Optimising an antibody Fv against a Listeria BIG2 domain, round by round

Target, the BIG2 domain-containing protein from Listeria monocytogenes (possibly just one domain of it): MEPTSVTVDSASKTVKVGETIKITAGVLPSGAPQDVTFTSSDEAKATVANDGTLTGVAKTTSAITVKVKTVSKPSIFKDVSVTVTDA
Starting antibody Fv, heavy chain (HC) then light chain (LC): VH: EVQLVESGGSVVQPGRALRLSCAASGITFSIGLMYWVRQAPGKGLEWLGYIILINGFTYYADSVKGRFTISRDNSKNTLYLQMNSLRIEDTAVYYCAKLLPDEDDDSKKTIVWGQGTTVTVSS VL: QSVLTQPRSVSGSPGQSVTISCTGTSSDVLDDFGVSWYQQHPGKAPKFMIYDVSKRPSGVPDRFSGSKSGNTASLIISGLQAEDEADYYCSSKLSNNKRVFGGGTQLTVL

Folding the sequences together gives this model.
């Protein structure tokens, strides 16, 4: 089965500088390969680990994007809007 | 003016340890992300790892994981690279670098580099 | 060596354009957010020239540009000048929070 969509626990996340939160992702249909990758659009503002752990690096003035792609079909992805606030 | 200055490079024997320092000025040091990068003689650039300055979280290249430790002292505006079990292939110029928002346009970014410090591992 | 492959050398004449390629060894190595280019003159630290595939930091001349098509990123230098003679490195973020540099390309301006 090929993936058809990525689901996320929230389309937007807020994290304080120096703190971590989690982006939880899933892949539909459930029989498709479930592996995903996470990429931050601006690591000067926030980093994201391959397990979805999001770390605030510096306060944002405009939200940045974390792109969550399926490994098996990278054209299937979901964007998460991320805002970093002062600690 | 943002400046980074590496120090601590020297000639050491294989198996020894060495600690490099990277002193920062002209910035709020405790915010952001810093890298260590090295360049062996006549070779290309190699990323070694980074640290998130506010909380101290680190990531490492496989080539140095377990032997090198990145740390910082925010009160001294200083980044460190502790290198243990040094090998001849660790011979390189070592650079620190800091990823910053662009000073004129917050939606852009830039990287400030130090001038490097030289480590030679030879018997 | 590196998962990013660059030609060892390229050359061009003053006023012409050159392209330096950077190809990932697998289809998921290059990503749109992490592709960057660095210039390094002999004995100097690298200089940040292009980030996020095609964006220029302040102070970088607009004759430097970048693009990406499929698994290949390109640095394009138009209007070549003598001072452009340097080594050029591409870089990309890998999916495991690691970064990698290409092997470097020596540009000669003839």
């Amino acid at each position: 089965m090929e993936p058809t969509s990525v689901t996320v626990d929230s389309a937007s996340k807020t994290v304080k500088v120096g703190e971590t939160i989690k982006i939880t992702a899933g892949v539909l249909p459930s029989g498709a390969p479930q592996d995903v990758t996470f990429t931050s659009s601006d690591e000067a503002k926030a980093t994201v680990a391959n397990d979805g752990t999001l770390t605030g690096v510096a306060k944002t003035t405009s939200a940045i994007t974390v792109k969550v792609k399926t490994v098996s079909k990278p054209s299937i992805f979901k964007d998460v809007s991320v805002t970093v606030t002062d600690a | 003016e943002v400046q980074l200055v590496e120090s601590g490079g020297s000639v050491v024997q294989p198996g020894r340890a060495l600690r490099l320092s990277c002193a920062a000025s002209g910035i709020t040091f405790s915010i952001g992300l810093m890298y260590w990068v090295r360049q062996a003689p006549g070779k290309g650039l190699e990323w070694l790892g980074y640290i998130i300055l506010i909380n101290g979280f680190t990531y490492y290249a496989d080539s140095v994981k377990g032997r090198f430790t990145i740390s910082r002292d925010n009160s001294k505006n200083t980044l460190y690279l502790q290198m243990n079990s040094l090998r001849i292939e660790d011979t390189a110029v070592y650079y620190c670098a800091k990823l910053l928002p662009d000073e004129d346009d917050d939606s852009k970014k830039t990287i400030v580099w130090g001038q490097g410090t030289t480590v030679t591992v030879s018997s | 060596q590196s998962v990013l492959t660059q030609p060892r050398s390229v050359s061009g004449s003053p006023g012409q354009s050159v392209t330096i390629s950077c190809t990932g060894t697998s289809s998921d190595v290059l990503d749109d957010f992490g592709v960057s280019w660095y210039q390094q003159h002999p004995g100097k630290a690298p200089k940040f020239m292009i980030y996020d595939v095609s964006k220029r930091p302040s102070g970088v001349p607009d004759r430097f540009s970048g693009s990406k098509s499929g698994n290949t990123a390109s640095l394009i230098i138009s209007g070549l000048q003598a001072e452009d003679e340097a080594d050029y490195y591409c870089s990309s973020k890998l999916s495991n929070n690691k970064r990698v540099f290409g092997g470097g390309t020596q540009l000669t301006v003839l």

The site is a patch of strands and loops. In the starting design, HC CDR-H2 covers V17, G18, T20, T55 and V57, while HC L99 in CDR-H3 rests against A44. On the LC side, F33 in CDR-L1 lies over T39, S40, S41 and K67. K93 and R99 in CDR-L3 both form salt bridges with E43, S95 sits against T37, and the N97 side chain hydrogen-bonds to the backbone of V48. So the target offers small hydrophobic and polar surfaces, plus one acidic residue, E43, that already has two basic partners.

Every structure and every outcome here is computed, and nothing has been measured at the bench. Antibody residues are numbered sequentially along each chain, not by Kabat or a similar scheme. Each round modifies the current reference, which changes only when a variant is predicted to beat it.

Round 1. When you put HC G32M + LC K93N into the binder, predicted affinity for the target falls a long way, so the reference stays. G32 is in CDR-H1, where it only grazes V57. K93 is in CDR-L3 and holds E43 through both contact and a salt bridge. The model can't place either new side chain reliably, so there are no new contacts to compare. A plausible factor is that asparagine has no positive charge to offer E43, but the two substitutions were made together and G32M may share the blame.

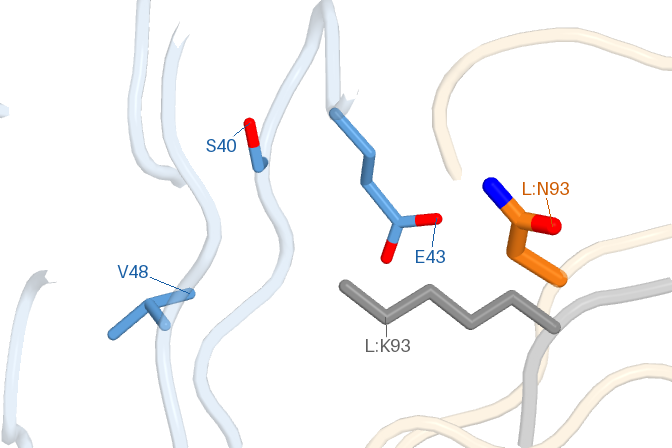
LC K93N in close-up with target residues S40, E43 and V48; the old side chain is gray, the new one orange and the target blue. Each close-up shows one of several predicted models, with close polar atoms joined by dashes; the discussion ignores those that don't recur across predictions.

Round 2. Entry for the HC D106E + LC K93E + LC N97Y + LC R99K variant. Predicted verdict: a badly impaired binder, and the reference is kept. D106, in CDR-H3, has only a light touch on T61. The other three positions are all in CDR-L3, where K93 and R99 pair with E43 and the N97 side chain bonds to the V48 backbone. None of the replacements is placed with confidence. K93E probably hurts, since it sets a negative charge where a positive one had been meeting the acidic E43. The round can't say how much each of the four contributes.

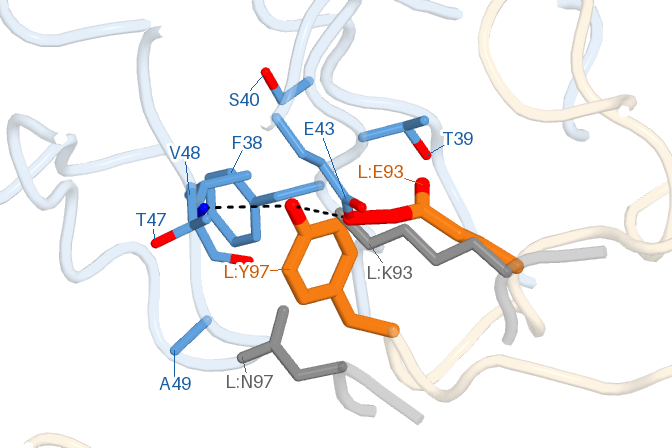
LC N97Y and K93E in close-up, with target residues F38, T39, S40, E43, T47, V48 and A49.

Round 3. Relative to the reference, HC G32Y + LC N97A is predicted to bind worse, so nothing is carried forward. At G32 a large aromatic replaces no side chain at all, beside V57. At N97, alanine is too short and too nonpolar to make the side-chain hydrogen bond that asparagine gives the V48 backbone. That lost bond is a reasonable suspect, but the new pose is too uncertain to confirm it, and G32Y changed in the same step.

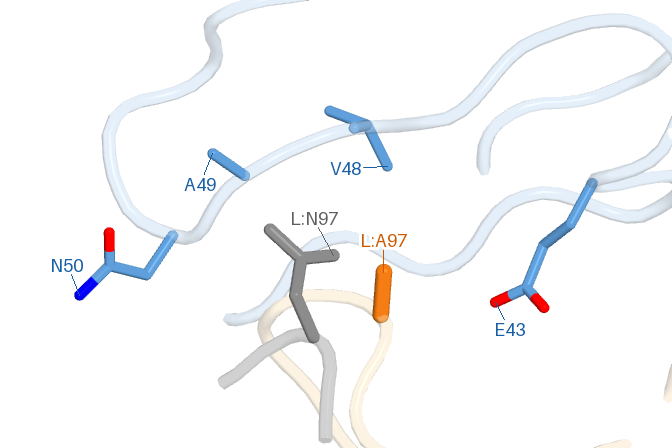
LC N97A in close-up, with target residues E43, V48, A49 and N50.

Round 4. Per the model, binding after HC I52L + LC R99L moves neither up nor down, and the reference stays. I52 is in CDR-H2 against T55 and V57; as leucine it contacts T47 instead. R99 gives up its salt bridge with E43, and L99 finds no lasting partner. The whole pose shifts: HC I31 now meets V57, I54 trades V17 for T55, and F57 reaches A49. Losing the R99 salt bridge may be tolerable because K93 is still there to offer E43 a positive charge.

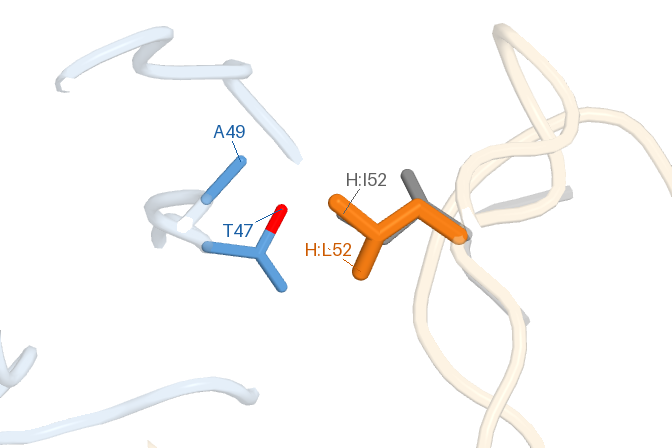
HC I52L in close-up, with the old binder laid onto the new pose and target residues T47 and A49 drawn.

Round 5. HC Y50P + LC K93E + LC N97F + LC R99T is predicted, relative to the reference, to be strongly detrimental to binding the target. The reference is unchanged. Y50, in CDR-H2, brushes T47. The three LC substitutions again fall on the residues that serve E43 and the V48 backbone, and no replacement gets a trustworthy position. Here the LC loses both positive charges near E43 and gains a negative one, which is the likeliest problem. Y50P and N97F could also be contributing.

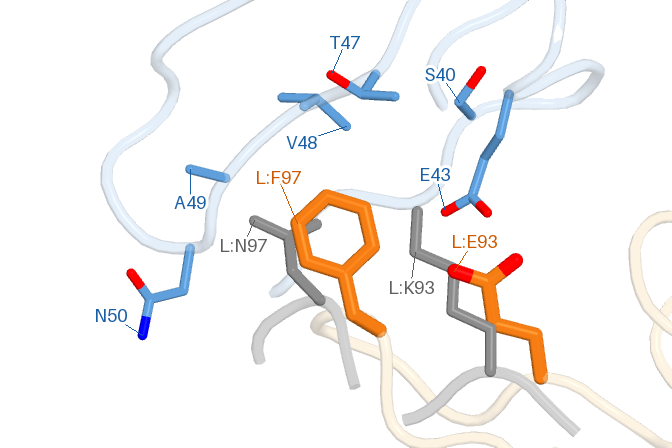
LC N97F and K93E in close-up, with target residues S40, E43, T47, V48, A49 and N50.

Round 6. When you put HC I31V + HC L99V into the binder, predicted affinity for the target holds, and the reference stays. I31, in CDR-H1, lightly touches V57 and A58, and V31 does the same. L99, in CDR-H3, sits against A44, and so does V99. Both substitutions swap one aliphatic side chain for a slightly smaller one, which probably explains why so little changes.

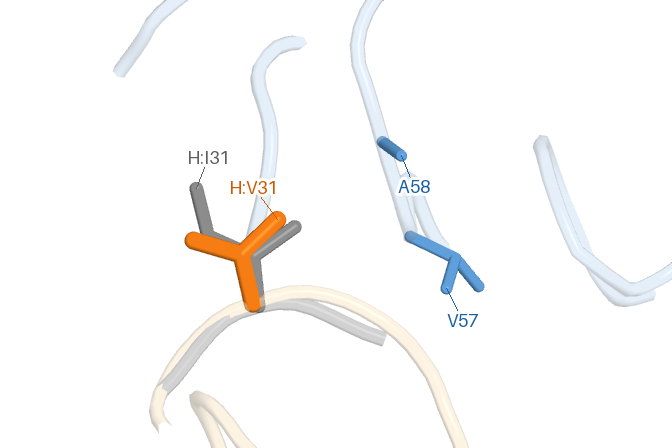
HC I31V in close-up, with target residues V57 and A58.

Round 7. Entry for the HC G32V + LC D31E variant. Predicted verdict: an equivalent binder, so the reference stays. V32 keeps the light touch on V57 and adds one on A44. In CDR-L1, D31 had merely brushed T39, whereas E31 forms a salt bridge with K69. HC D106 also settles against T61. The acid-base pairing with K69 makes chemical sense, but the contacts don't show why it brings no predicted gain.

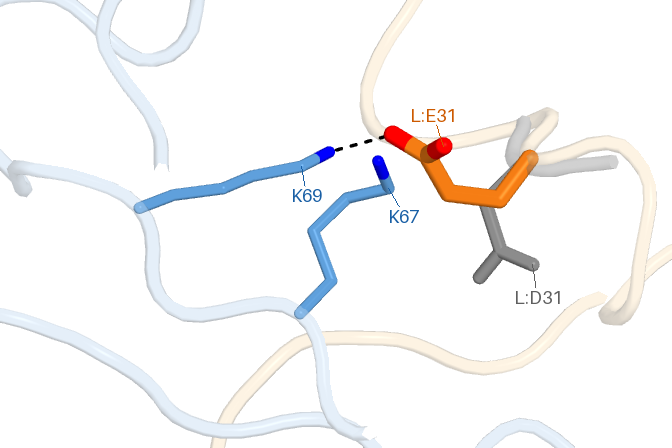
LC D31E in close-up, with the old binder laid onto the new pose and target residues K67 and K69 drawn.

Round 8. Relative to the reference, HC I31W + HC Y50R is predicted to bind about the same, and neither substitution is kept. W31 makes a firmer contact with A58 than isoleucine did. R50 still only grazes T47, much like the tyrosine before it. Elsewhere, HC P101 picks up A44, K45 and A58. More surface is touched without a predicted benefit, and the contact list doesn't explain why.

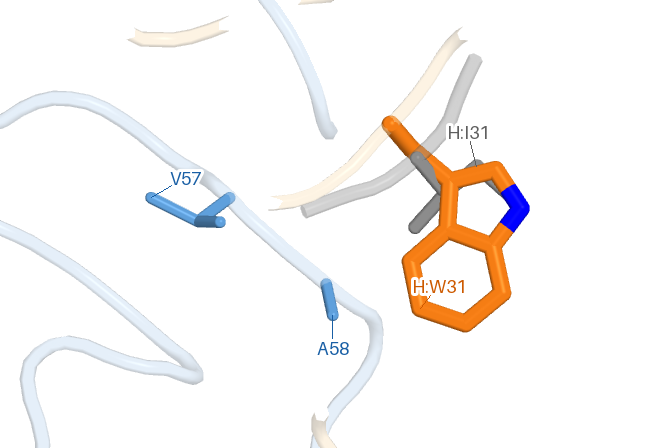
HC I31W in close-up, with target residues V57 and A58.

Round 9. Per the model, binding after HC L99Q + LC N96R moves neither up nor down, so the reference stays. Q99 has only a loose hold on D42 and A44, where leucine had rested squarely on A44. In CDR-L3, R96 lies against N50, which N96 had barely reached. HC E103 also ends up close to D86, an unhelpful pairing of like charges. The gains and losses may simply cancel.

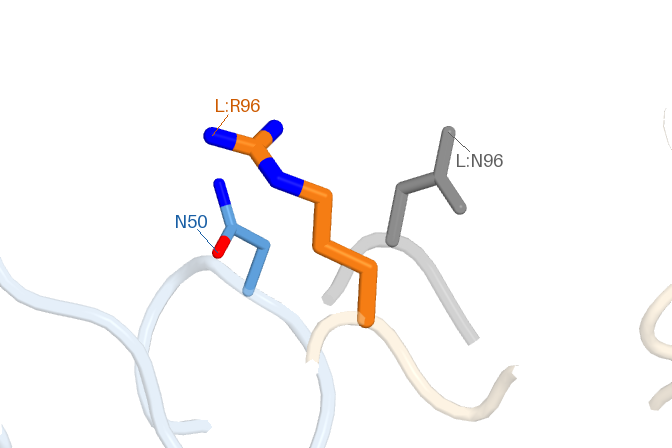
LC N96R in close-up, with target residue N50.

Round 10. HC I54V + LC K93R is predicted, relative to the reference, to be beneficial for binding the target, and the variant becomes the new reference. V54 keeps its contact with G18 but gives up V17. R93 retains the salt bridge with E43, and its side chain adds a hydrogen bond to the S40 backbone. HC L33 also gains T47, and P101 gains A44. Arginine keeps lysine's positive charge and has more hydrogen-bonding capacity, which fits the new contact, though I54V came along with it.

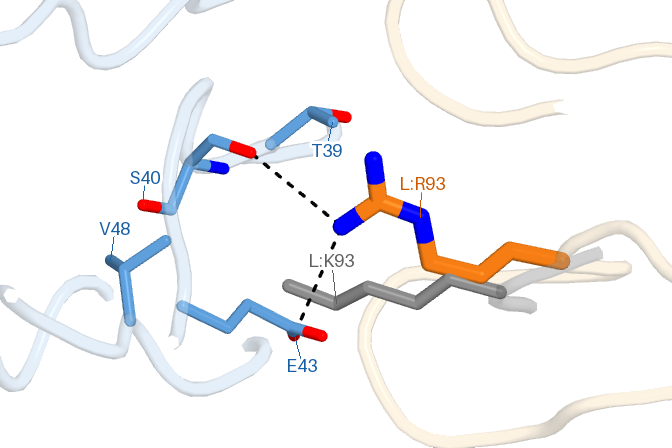
LC K93R in close-up, with target residues T39, S40, E43 and V48.

Round 11. When you put HC L33F + HC D106S into the binder, predicted affinity for the target falls sharply, and the round 10 design remains the reference. In that design L33, in CDR-H1, touches E43, T47 and V57; F33 keeps only E43. D106 has a salt bridge with K45 and a hydrogen bond to T61, while S106 has no dependable contact. L99 also leaves E43, and P101 leaves A44. The loss of D106's negative charge opposite K45 is a likely contributor, but L33F can't be separated from it.

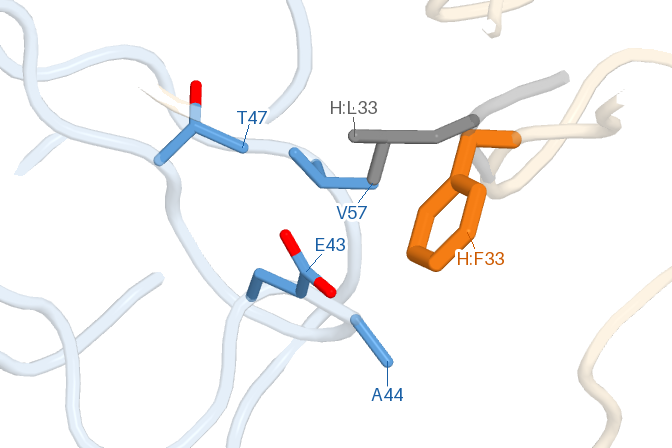
HC L33F in close-up, with target residues E43, A44, T47 and V57.

Round 12. Entry for the HC I52V + HC V54Y variant. Predicted verdict: an improved binder, and it becomes the reference. V52 contacts T55 and V57, where I52 had been on T47 and T55. Y54 spreads over V17, G18 and A87, while V54 had reached only G18. I31 gains A58, Y50 gains T47, and the N55 side chain hydrogen-bonds to the G18 backbone. On the debit side, L99 loses E43 and P101 loses A44. Tyrosine's larger aromatic side chain probably accounts for the wider contact at position 54, though I52V may help too.

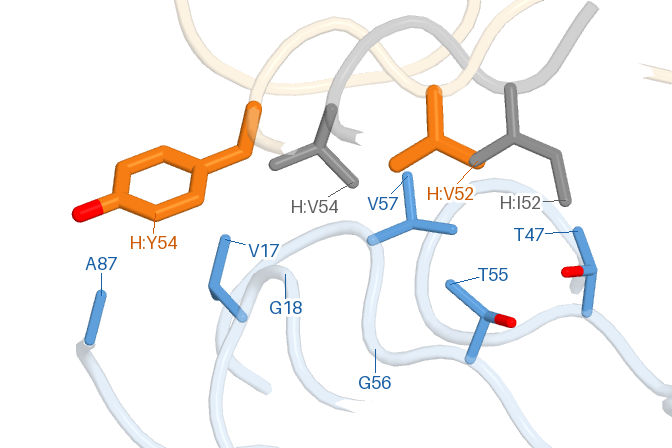
HC I52V and V54Y in close-up, with target residues V17, G18, T47, T55, G56, V57 and A87.

Round 13. Relative to the reference, HC K108A + HC K109R + LC F33K + LC K98T is predicted to bind better, and all four substitutions are carried forward. K108 and K98 had no lasting target contact, and neither do their replacements. K109, in CDR-H3, had brushed D42; R109 forms a salt bridge with it. K33 touches only S41, a much smaller footprint than F33 had. Y59 gains a hydrogen bond to N50, L99 returns to E43 and S95 to T37. Against that, L33 leaves V57, R93 loses some contact with E43, and LC D32 drops a salt bridge with K69. The new charge pair at D42 is a sensible candidate for the gain, but no variant isolates it.

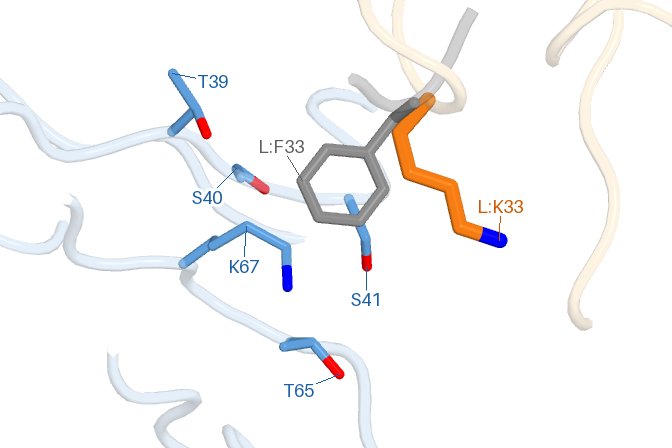
LC F33K in close-up, with target residues T39, S40, S41, T65 and K67.

Round 14. Per the model, binding after HC N55S + LC D52S, relative to the reference, moves steeply downward, so the round 13 design stays in place. N55 both touches G18 and hydrogen-bonds to its backbone; S55 keeps the touch but not the bond. D52, in CDR-L2, had only skimmed S41, and S52 doesn't reach the target. L33 also loses T47, and L99 loses E43. Serine's shorter side chain may be unable to make N55's hydrogen bond, though D52S changed too.

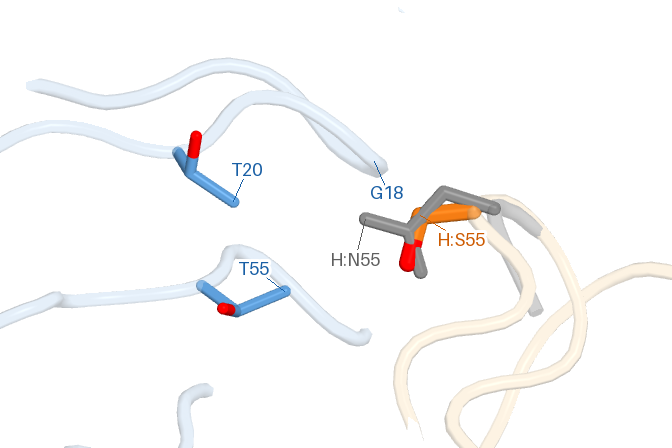
HC N55S in close-up, with target residues G18, T20 and T55.

Round 15. HC Y35T + HC Y54E is predicted, relative to the reference, to be strongly detrimental to binding the target, and the reference survives. Y35, in CDR-H1, had a slight contact with E43 that T35 lacks. Y54 had covered V17, G18 and A87, but E54 keeps only G18. I31, L99 and D106 lose their contacts with A58, E43 and T61, while R93 regains some contact with E43. A charged glutamate is a poor substitute for an aromatic beside V17 and A87, which probably matters here, with Y35T as a possible accomplice.

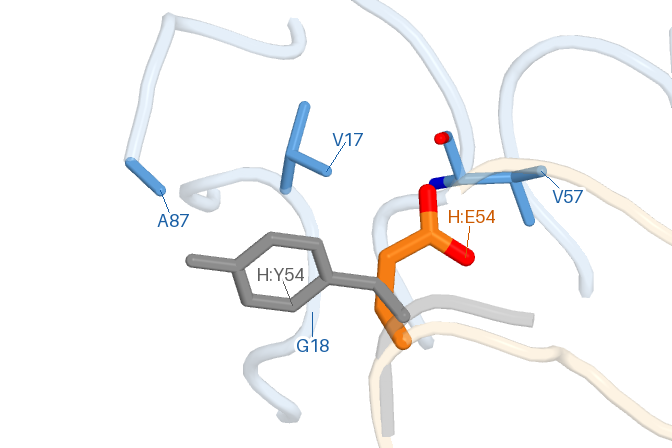
HC Y54E in close-up, with target residues V17, G18, V57 and A87.

The best design overall is the one from round 13, predicted to bind far better than the start. It carries HC I52V, I54Y, K108A and K109R, with LC F33K, K93R and K98T: VH: EVQLVESGGSVVQPGRALRLSCAASGITFSIGLMYWVRQAPGKGLEWLGYIVLYNGFTYYADSVKGRFTISRDNSKNTLYLQMNSLRIEDTAVYYCAKLLPDEDDDSARTIVWGQGTTVTVSS VL: QSVLTQPRSVSGSPGQSVTISCTGTSSDVLDDKGVSWYQQHPGKAPKFMIYDVSKRPSGVPDRFSGSKSGNTASLIISGLQAEDEADYYCSSRLSNNTRVFGGGTQLTVL

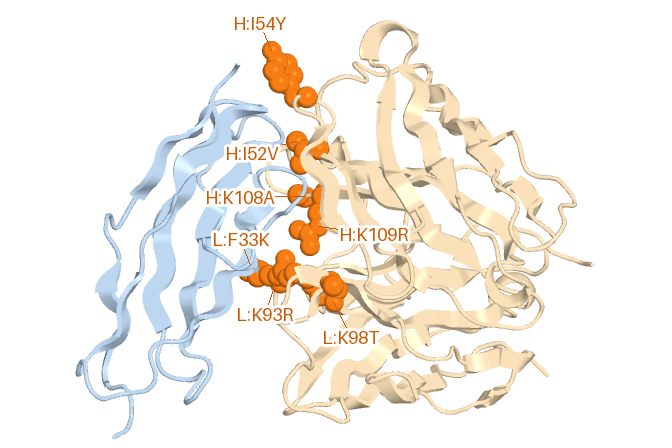
The whole final complex, with the target pale blue, the binder pale orange and the side chains that differ from the start shown as orange spheres.

So what does this target want from a binder? The predictions favor a positive charge at LC 93, facing E43. Arginine there came with a predicted gain, while asparagine and glutamate appeared only in variants that fell far behind. LC R99 looks less critical: leucine was tolerated alongside I52L, and R99 is not among the final design's confident contacts.

At LC 97, the predictions favor keeping asparagine. Its side chain hydrogen-bonds to N50 and to the backbones of F38 and V48 in the final model, and tyrosine, alanine and phenylalanine all came in losing combinations.

In CDR-H2, the predictions favor a broad aromatic at HC 54 against V17, G18 and A87, a small aliphatic at 52 against T55 and V57, and asparagine at 55 for the G18 backbone. Avoid a negative charge at 54, and be wary of shortening 55.

In CDR-H3, an acid at 106 suits K45 and T61, and arginine at 109 suits D42. Leucine at HC 33 is the safer choice, since phenylalanine was tried only alongside the loss of D106. HC 31 and 99 look forgiving, as the substitutions tried there left predicted binding about level.

Most of these substitutions were tested in combination, so treat each preference as a working guess, and test it singly before you rely on it.